The target is a helix-turn-helix domain-containing protein from Dickeya, possibly just one domain of it: MKFHDDIVMDLKKWIASNLSEKIVIDVISERSGYSKWYVQRLFRKVTGITLATYVRQQRLSKASCELINTNHTIAYIALQNGFADQQTFHRVFARYYKQAPSKWRKNQSAGRG

The starting design is a minibinder of 87 residues: MSEIEELVKKLAEIMDDDEEDDEGFEKKKKLLLKLAKLIAESKDAVKAMKELYKNNPKLFEAALVEIAMEYGEYELAKKLYKEVMKQ

In silico complex, binder last:
């Protein structure tokens, strides 16, 4: 028997391993054996944010590191992190980090300004 | 058209959108809970759930979750699942 917190902890681990999947909830539901709505319902109850919001935040965190550590195009990084297109990625990234992805790369990756 | 059928149509349009923000999630939850209450109070909940399963299995599962969790009818949810799966 698992408490809700323990279940959500497992969900977070599985999310971290599946950020590149187009539909993360499908993989999580199949792996856990829980329905998609139950997973989403429980995640929201325990964490206070939706599973979709959490996945998006984790994808943005991963993309922010890739912007710094690689020379991949912004379009490539967006697609590799499950975003539909570069414009969607740009809007969501800028809202979250308060900087455009290109500016983030320029400011953070400069070893010497 | 019945209130259940109306809710099912509304929910069918939004249930496949897994990328919702908090407001979208709460709208979906509110509609699902209303559906769960109507089914649980229905004269023939098994028939309503069989029809739901046939037309939208994802919504069927979501309705069962809300019948059990928020509406508090865990034994009803178990019975409905068993009856629908016997088909």
């Amino acid at each position: 028997m698992k408490f809700h917190d323990d279940i959500v902890m497992d969900l977070k681990k599985w999310i971290a391993s599946n950020l590149s999947e187009k539909i993360v909830i499908d993989v999580i539901s199949e792996r856990s054996g829980y329905s998609k709505w139950y997973v989403q319902r429980l995640f929201r109850k325990v964490t206070g944010i939706t599973l979709a919001t959490y996945v998006r935040q984790q994808r943005l965190s991963k993309a922010s590191c890739e912007l710094i550590n690689t020379n991949h195009t912004i379009a490539y990084i967006a697609l590799q992190n499950g975003f539909a297109d570069q414009q969607t990625f740009h809007r969501v990234f800028a809202r979250y980090y308060k900087q455009a992805p290109s500016k983030w790369r320029k400011n953070q990756s400069a070893g010497r300004g | 058209m019945s209130e259940i059928e109306e809710l099912v149509k509304k929910l069918a349009e939004i249930m496949d959108d897994d990328e919702e923000d908090d407001e979208g999630f709460e709208k979906k939850k509110k509609l699902l809970l209303k559906l769960a209450k109507l089914i649980a109070e229905s004269k023939d909940a098994v028939k309503a759930m069989k029809e739901l399963y046939k037309n939208n299995p994802k919504l069927f599962e979501a309705a069962l979750v809300e019948i059990a969790m928020e509406y508090g009818e865990y034994e009803l949810a178990k019975k409905l699942y068993k009856e629908v799966m016997k088909q």

The site centers on a target helix bearing the aromatics Trp37 and Tyr38 and the positively charged Arg41 and Arg44. The binder lays its second and fourth helices against this surface, while an acidic loop ahead of its second helix reaches toward the target's Ile25 and Thr50. None of these binders has been made or tested, so every structure and binding effect is a prediction.

The first candidate changes glutamate 19 to valine and valine 65 to histidine, and predicted binding is reduced. The binder's Glu19 only grazes the target, but Val65 rests against the target's Trp37 and Tyr38, where a larger, polar ring may fit poorly. The model finds no reliable bound arrangement, and either substitution could be responsible.

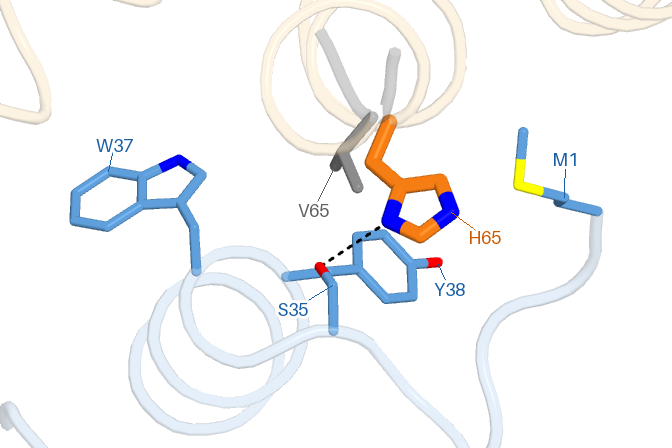
Valine 65 to histidine near the target's Ser35, Trp37 and Tyr38, with the old side chain gray, the new one orange and target residues blue. Here and below, any dashes link polar atoms that lie close in one sampled model; the text goes by what most predictions agree on, which may be fewer bonds.

Changing methionine 69 to phenylalanine leaves predicted binding essentially unchanged. Both side chains lie against the target's Tyr38 and Arg41, so the ring seems to do the same job as the flexible chain. The binder's Asp22 picks up a hydrogen bond to the target's Thr50, without evident benefit. Met69 stays.

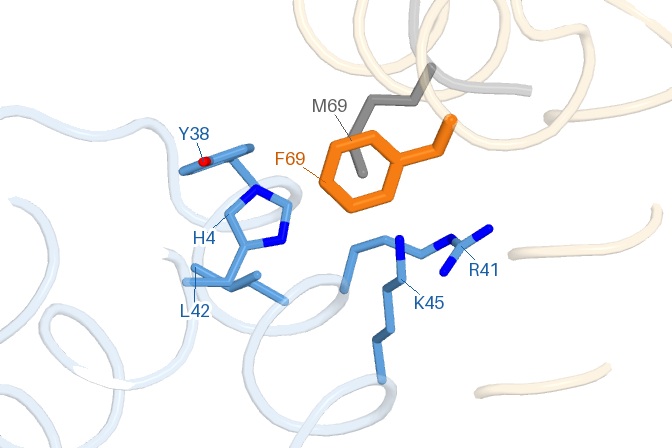
Methionine 69 to phenylalanine beside the target's Tyr38, Arg41 and Lys45.

With aspartate 18 to alanine and alanine 62 to aspartate, the predicted effect is negative, and the complex becomes uncertain. Alanine cannot keep the salt bridge from the binder's Asp18 to the target's Lys36. Meanwhile, position 62 now presents a charge to the target's Trp37, plausibly a costly replacement for a small nonpolar contact.

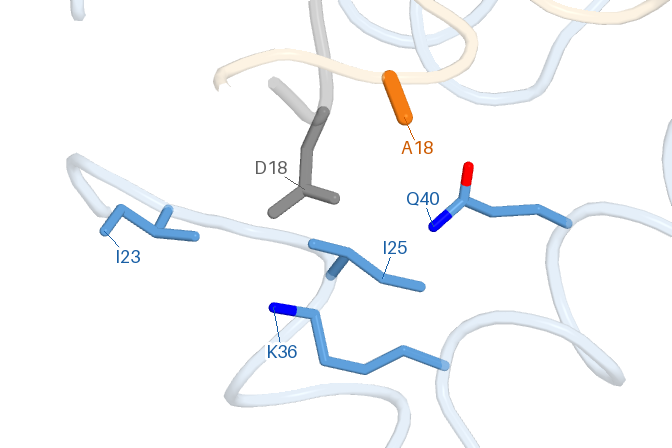
Aspartate 18 to alanine, overlaid on the earlier pose, near the target's Ile25 and Lys36.

Next come glutamate 26 to glutamine and glutamate 61 to asparagine, which are expected to reduce affinity. The binder's Glu26 forms a salt bridge with the target's Arg44, and Glu61 touches the target's Ser35. Losing negative charge near a basic surface could matter, but there is no dependable pose in which to check.

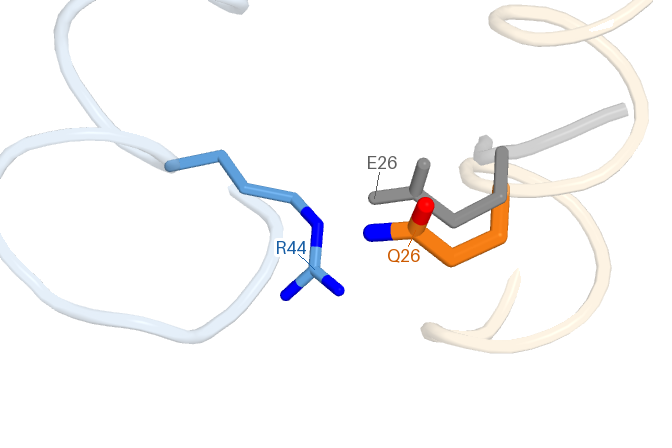
Glutamate 26 to glutamine beside the target's Arg44.

A candidate with glutamate 20 to glutamine and glutamate 70 to proline is less likely to bind, by the model, which cannot place it with confidence. The binder's Glu20 hydrogen-bonds to the target's Thr50 through backbone, something glutamine could also do. Proline is the likelier culprit, since it removes Glu70's salt bridge to the target's Arg41 and tends to disrupt helices.

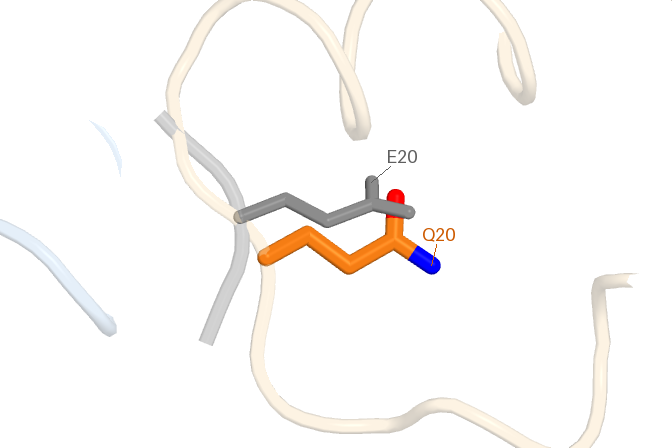
Glutamate 20 to glutamine, with no target residue near enough to be drawn.

When lysine 29 goes to leucine, predicted affinity rises. The lysine lies against the target's Trp37 and Arg41, holding its positive charge close to the arginine's. Leucine keeps both contacts and reaches Arg44, so the gain probably comes from nonpolar packing without the repulsion. Elsewhere, the binder's Asp22 gains hydrogen bonds to the target's Thr50 and Thr53, Met69 meets the target's Lys45, and Asp18 lets go of the target. This becomes the working design.

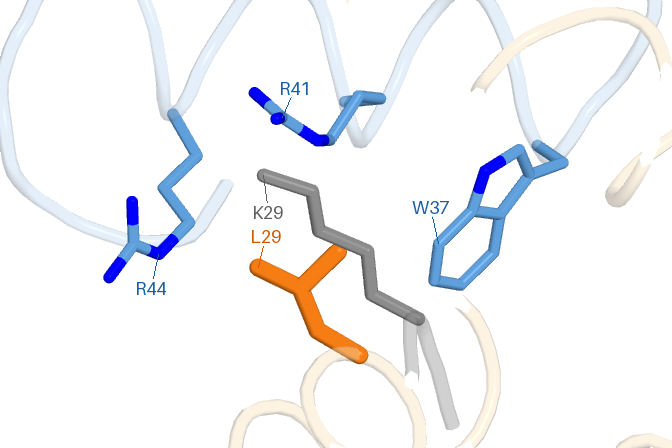
Lysine 29 to leucine among the target's Trp37, Arg41 and Arg44.

Next door, lysine 28 to tyrosine sharply reduces predicted binding. The binder's Lys28 sits against the target's Trp37, and lysine's slender hydrocarbon stem is well suited to lining an indole ring. A rigid tyrosine may crowd that space, although no credible pose emerges to show it.

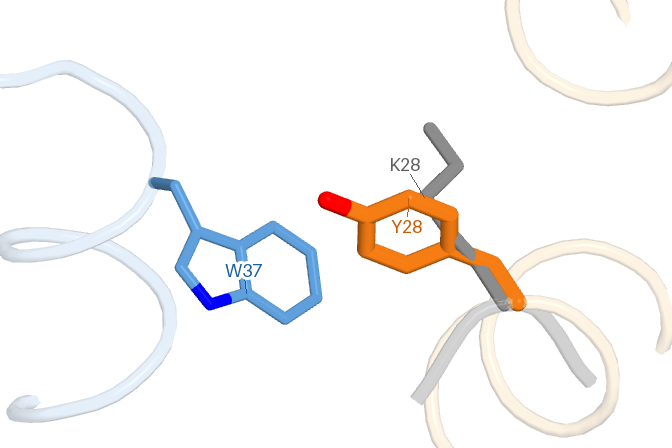
Lysine 28 to tyrosine, overlaid on the earlier pose, beside the target's Trp37.

Changing leucine 29 to asparagine has a strongly negative predicted effect, leaving no well-defined complex. Asparagine is neutral like leucine, so removing lysine's charge is apparently not enough. The position seems to need hydrocarbon against the target's Trp37 and the stems of Arg41 and Arg44, which leucine supplies and a short amide does not.

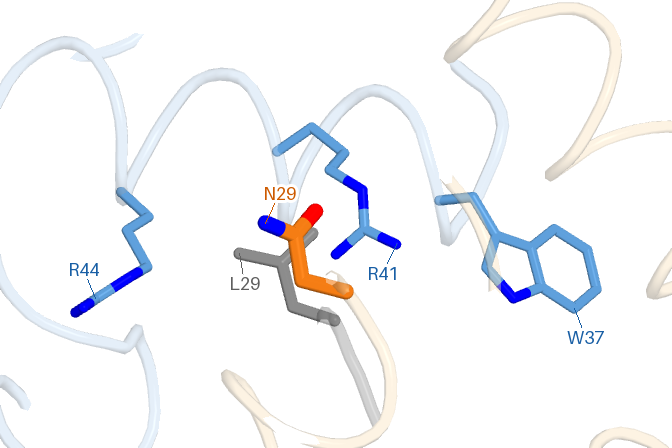
Leucine 29 to asparagine among the target's Trp37, Arg41 and Arg44.

Aspartate 22 to asparagine, paired with valine 65 to leucine, makes predicted affinity fall steeply. The binder's Asp22 hydrogen-bonds to the target's Thr50 and Thr53, and an amide is a weaker acceptor than a carboxylate. Leucine stays nonpolar but adds bulk against the target's Trp37 and Tyr38. With the pose unresolved, both explanations remain open.

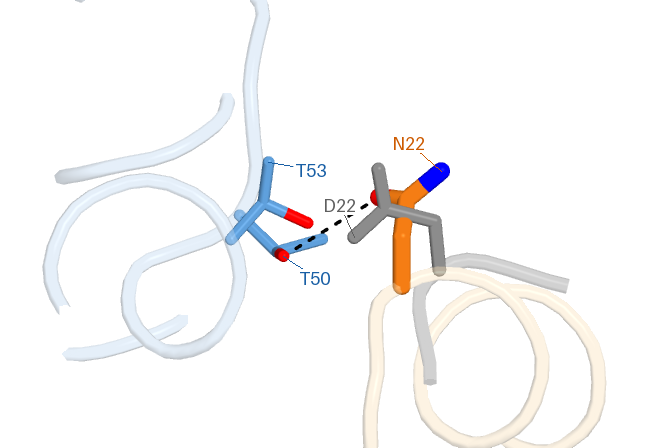
Aspartate 22 to asparagine near the target's Thr50 and Thr53.

Combining glutamate 61 to glutamine with glutamate 66 to tyrosine is expected to reduce affinity greatly, and the model settles on no binding mode. The binder's Glu61 now only brushes the target's Ser35, whereas Glu66 both hydrogen-bonds to Trp37 and forms a salt bridge with Arg41. Replacing that double link with a bulky neutral ring is probably the greater loss.

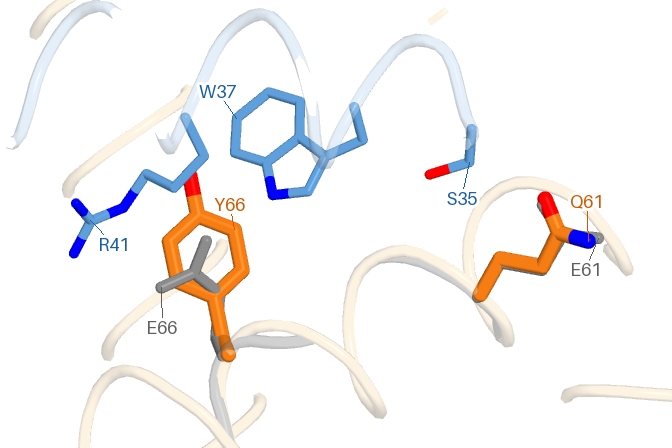
Glutamate 66 to tyrosine and glutamate 61 to glutamine, overlaid on the earlier pose, near the target's Ser35, Trp37 and Arg41.

For glutamate 20 to alanine, predicted binding is about the same. In the working design, Glu20 makes only glancing contact with the target's Ala52 and Arg56, and alanine just skims Ala52. The acid appears to contribute little, but trimming it earns nothing, so the substitution is not kept.

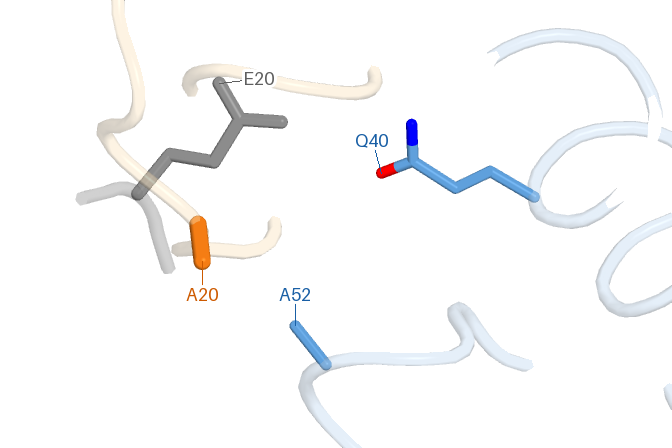
Glutamate 20 to alanine near the target's Gln40 and Ala52.

The candidate carrying glutamate 26 to tyrosine and valine 65 to tyrosine is far less likely to bind, by the model, and has no convincing pose. It gives up the salt bridge to the target's Arg44 and puts a large ring where valine meets Trp37 and Tyr38. Histidine, leucine and tyrosine at position 65 all accompany losses, suggesting tight space, though each comes with a second substitution.

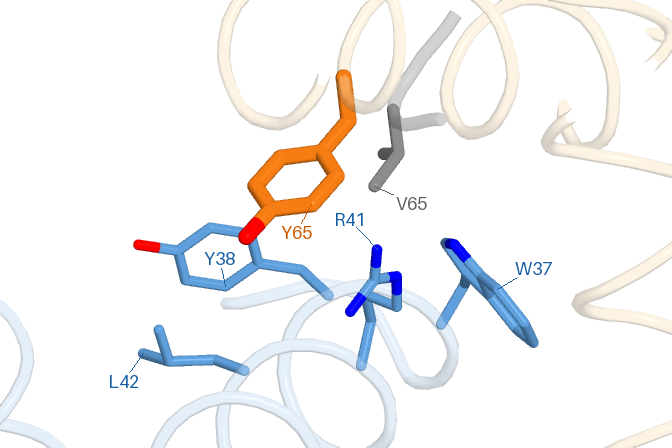
Valine 65 to tyrosine near the target's Trp37, Tyr38 and Arg41.

Predicted affinity falls with leucine 32 to valine and methionine 69 to phenylalanine. Valine still touches the target's Trp37, but is shorter and less favorable in a helix. Phenylalanine keeps the target's Tyr38 and Arg41 while losing Lys45. Its earlier neutral showing points toward valine as the cause, although methionine had no Lys45 contact to lose in that design.

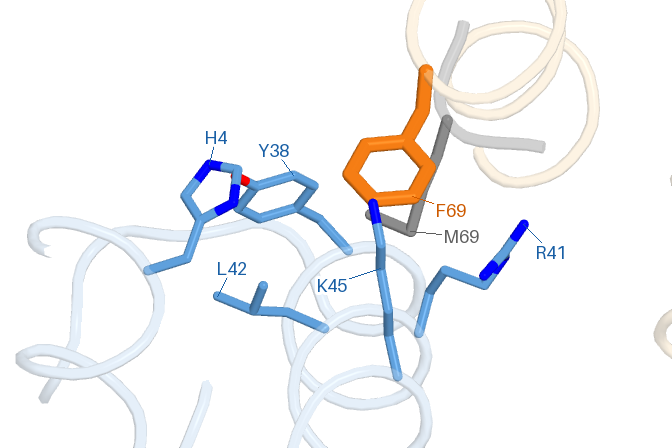
Methionine 69 to phenylalanine near the target's Tyr38, Arg41 and Lys45.

Back in the loop, aspartate 18 to asparagine and glutamate 20 to leucine together improve predicted binding. Where Asp18 has no stable contact, Asn18 nestles against the target's Val24 and Asp26, hydrogen-bonding to the backbone of Ile25 and Asp26 and to Asp26's side chain. An amide can donate hydrogen bonds where an acid would be repelled.

Leu20, in turn, settles into a hydrophobic patch formed by the target's Ile23, Ile25, Ile28, Leu51 and Ala52, reaching further than alanine can. The binder's Glu19 also gains a salt bridge to the target's Lys22, and Glu61 a hydrogen bond to Ser35. Neither substitution is tested alone, and both enter the working design.

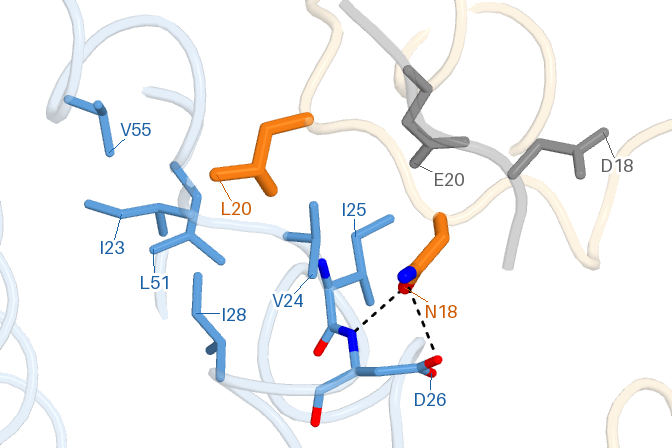
Glutamate 20 to leucine and aspartate 18 to asparagine, with the old binder overlaid on the new pose, near the target's Ile23, Ile25, Asp26 and Leu51.

With lysine 28 to glutamine and glutamate 61 to arginine, predicted binding is greatly reduced. Glutamine still contacts the target's Trp37, but offers less hydrocarbon than lysine and no positive charge to attract the ring. Arginine loses the hydrogen bond to the target's Ser35, finds no lasting replacement, and brings positive charge toward a basic site. Either or both could account for the drop.

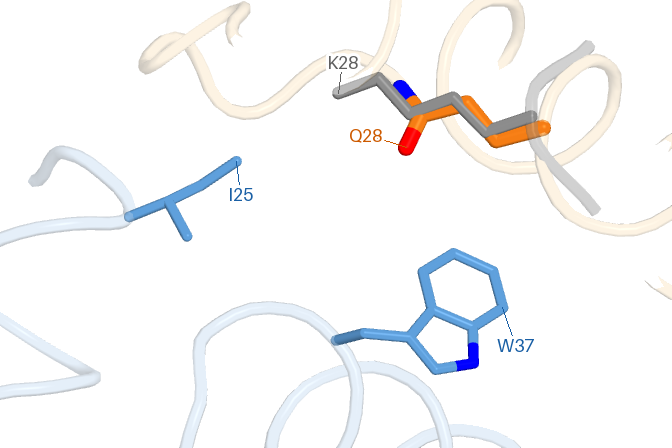
Lysine 28 to glutamine near the target's Ile25 and Trp37.

Changing aspartate 21 to serine and leucine 33 to serine is expected to enhance affinity. Position 21 only grazes the target's Ala52 before and after, and position 33 has no persistent target contact either way, so the contacts do not explain the gain. Both serines are carried forward.

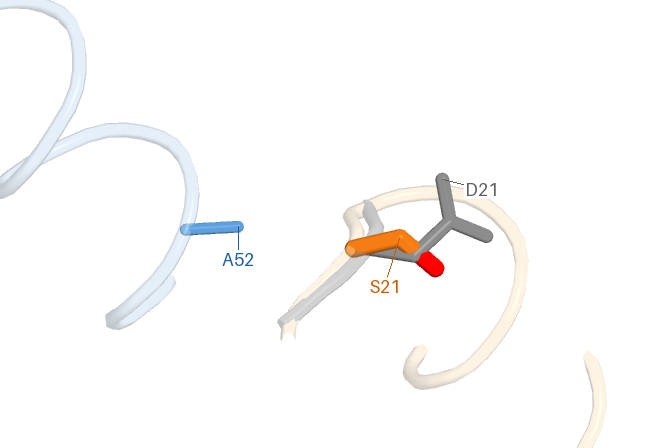
Aspartate 21 to serine near the target's Ala52.

The best design overall therefore carries Asn18, Leu20, Ser21, Leu29 and Ser33. Its interface is modelled with confidence, and its predicted binding is much improved over the start: MSEIEELVKKLAEIMDDNELSDEGFEKKLKLLSKLAKLIAESKDAVKAMKELYKNNPKLFEAALVEIAMEYGEYELAKKLYKEVMKQ

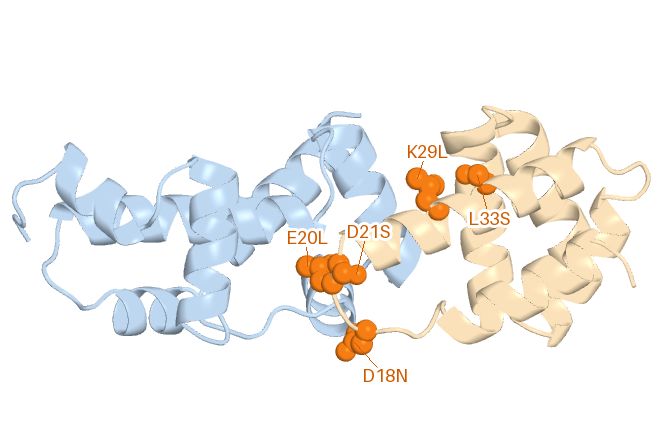
The final complex, with the target pale blue, the binder pale orange and side chains that differ from the start as orange spheres.

The predictions favor a binder that surrounds the target's Trp37 with close-fitting hydrocarbon, here from Phe25, Leu29, Leu32, Ala62, Val65 and the stem of Lys28. The clearest evidence is for leucine at 29 and for lysine over tyrosine at 28, while Phe25 is never varied. At position 69, beside the target's Tyr38, methionine and phenylalanine perform alike when exchanged alone.

Around that core, the model favors keeping the binder's acids: Glu66 and Glu70 for the target's Arg41, Glu26 for Arg44, Glu61 for Ser35, and Asp22 for Thr50, Thr53 and Arg56. That evidence comes entirely from paired substitutions. In the loop, it favors an amide at 18 facing the target's Ile25 backbone and Asp26, together with leucine at 20 in the hydrophobic patch.

The things to avoid, by these predictions, are positive charge beside the target's Arg41 and a short polar side chain at binder position 29. Less certainly, the same goes for extra bulk at 65, a charge at 62, a shorter side chain at 32 and proline in the fourth helix.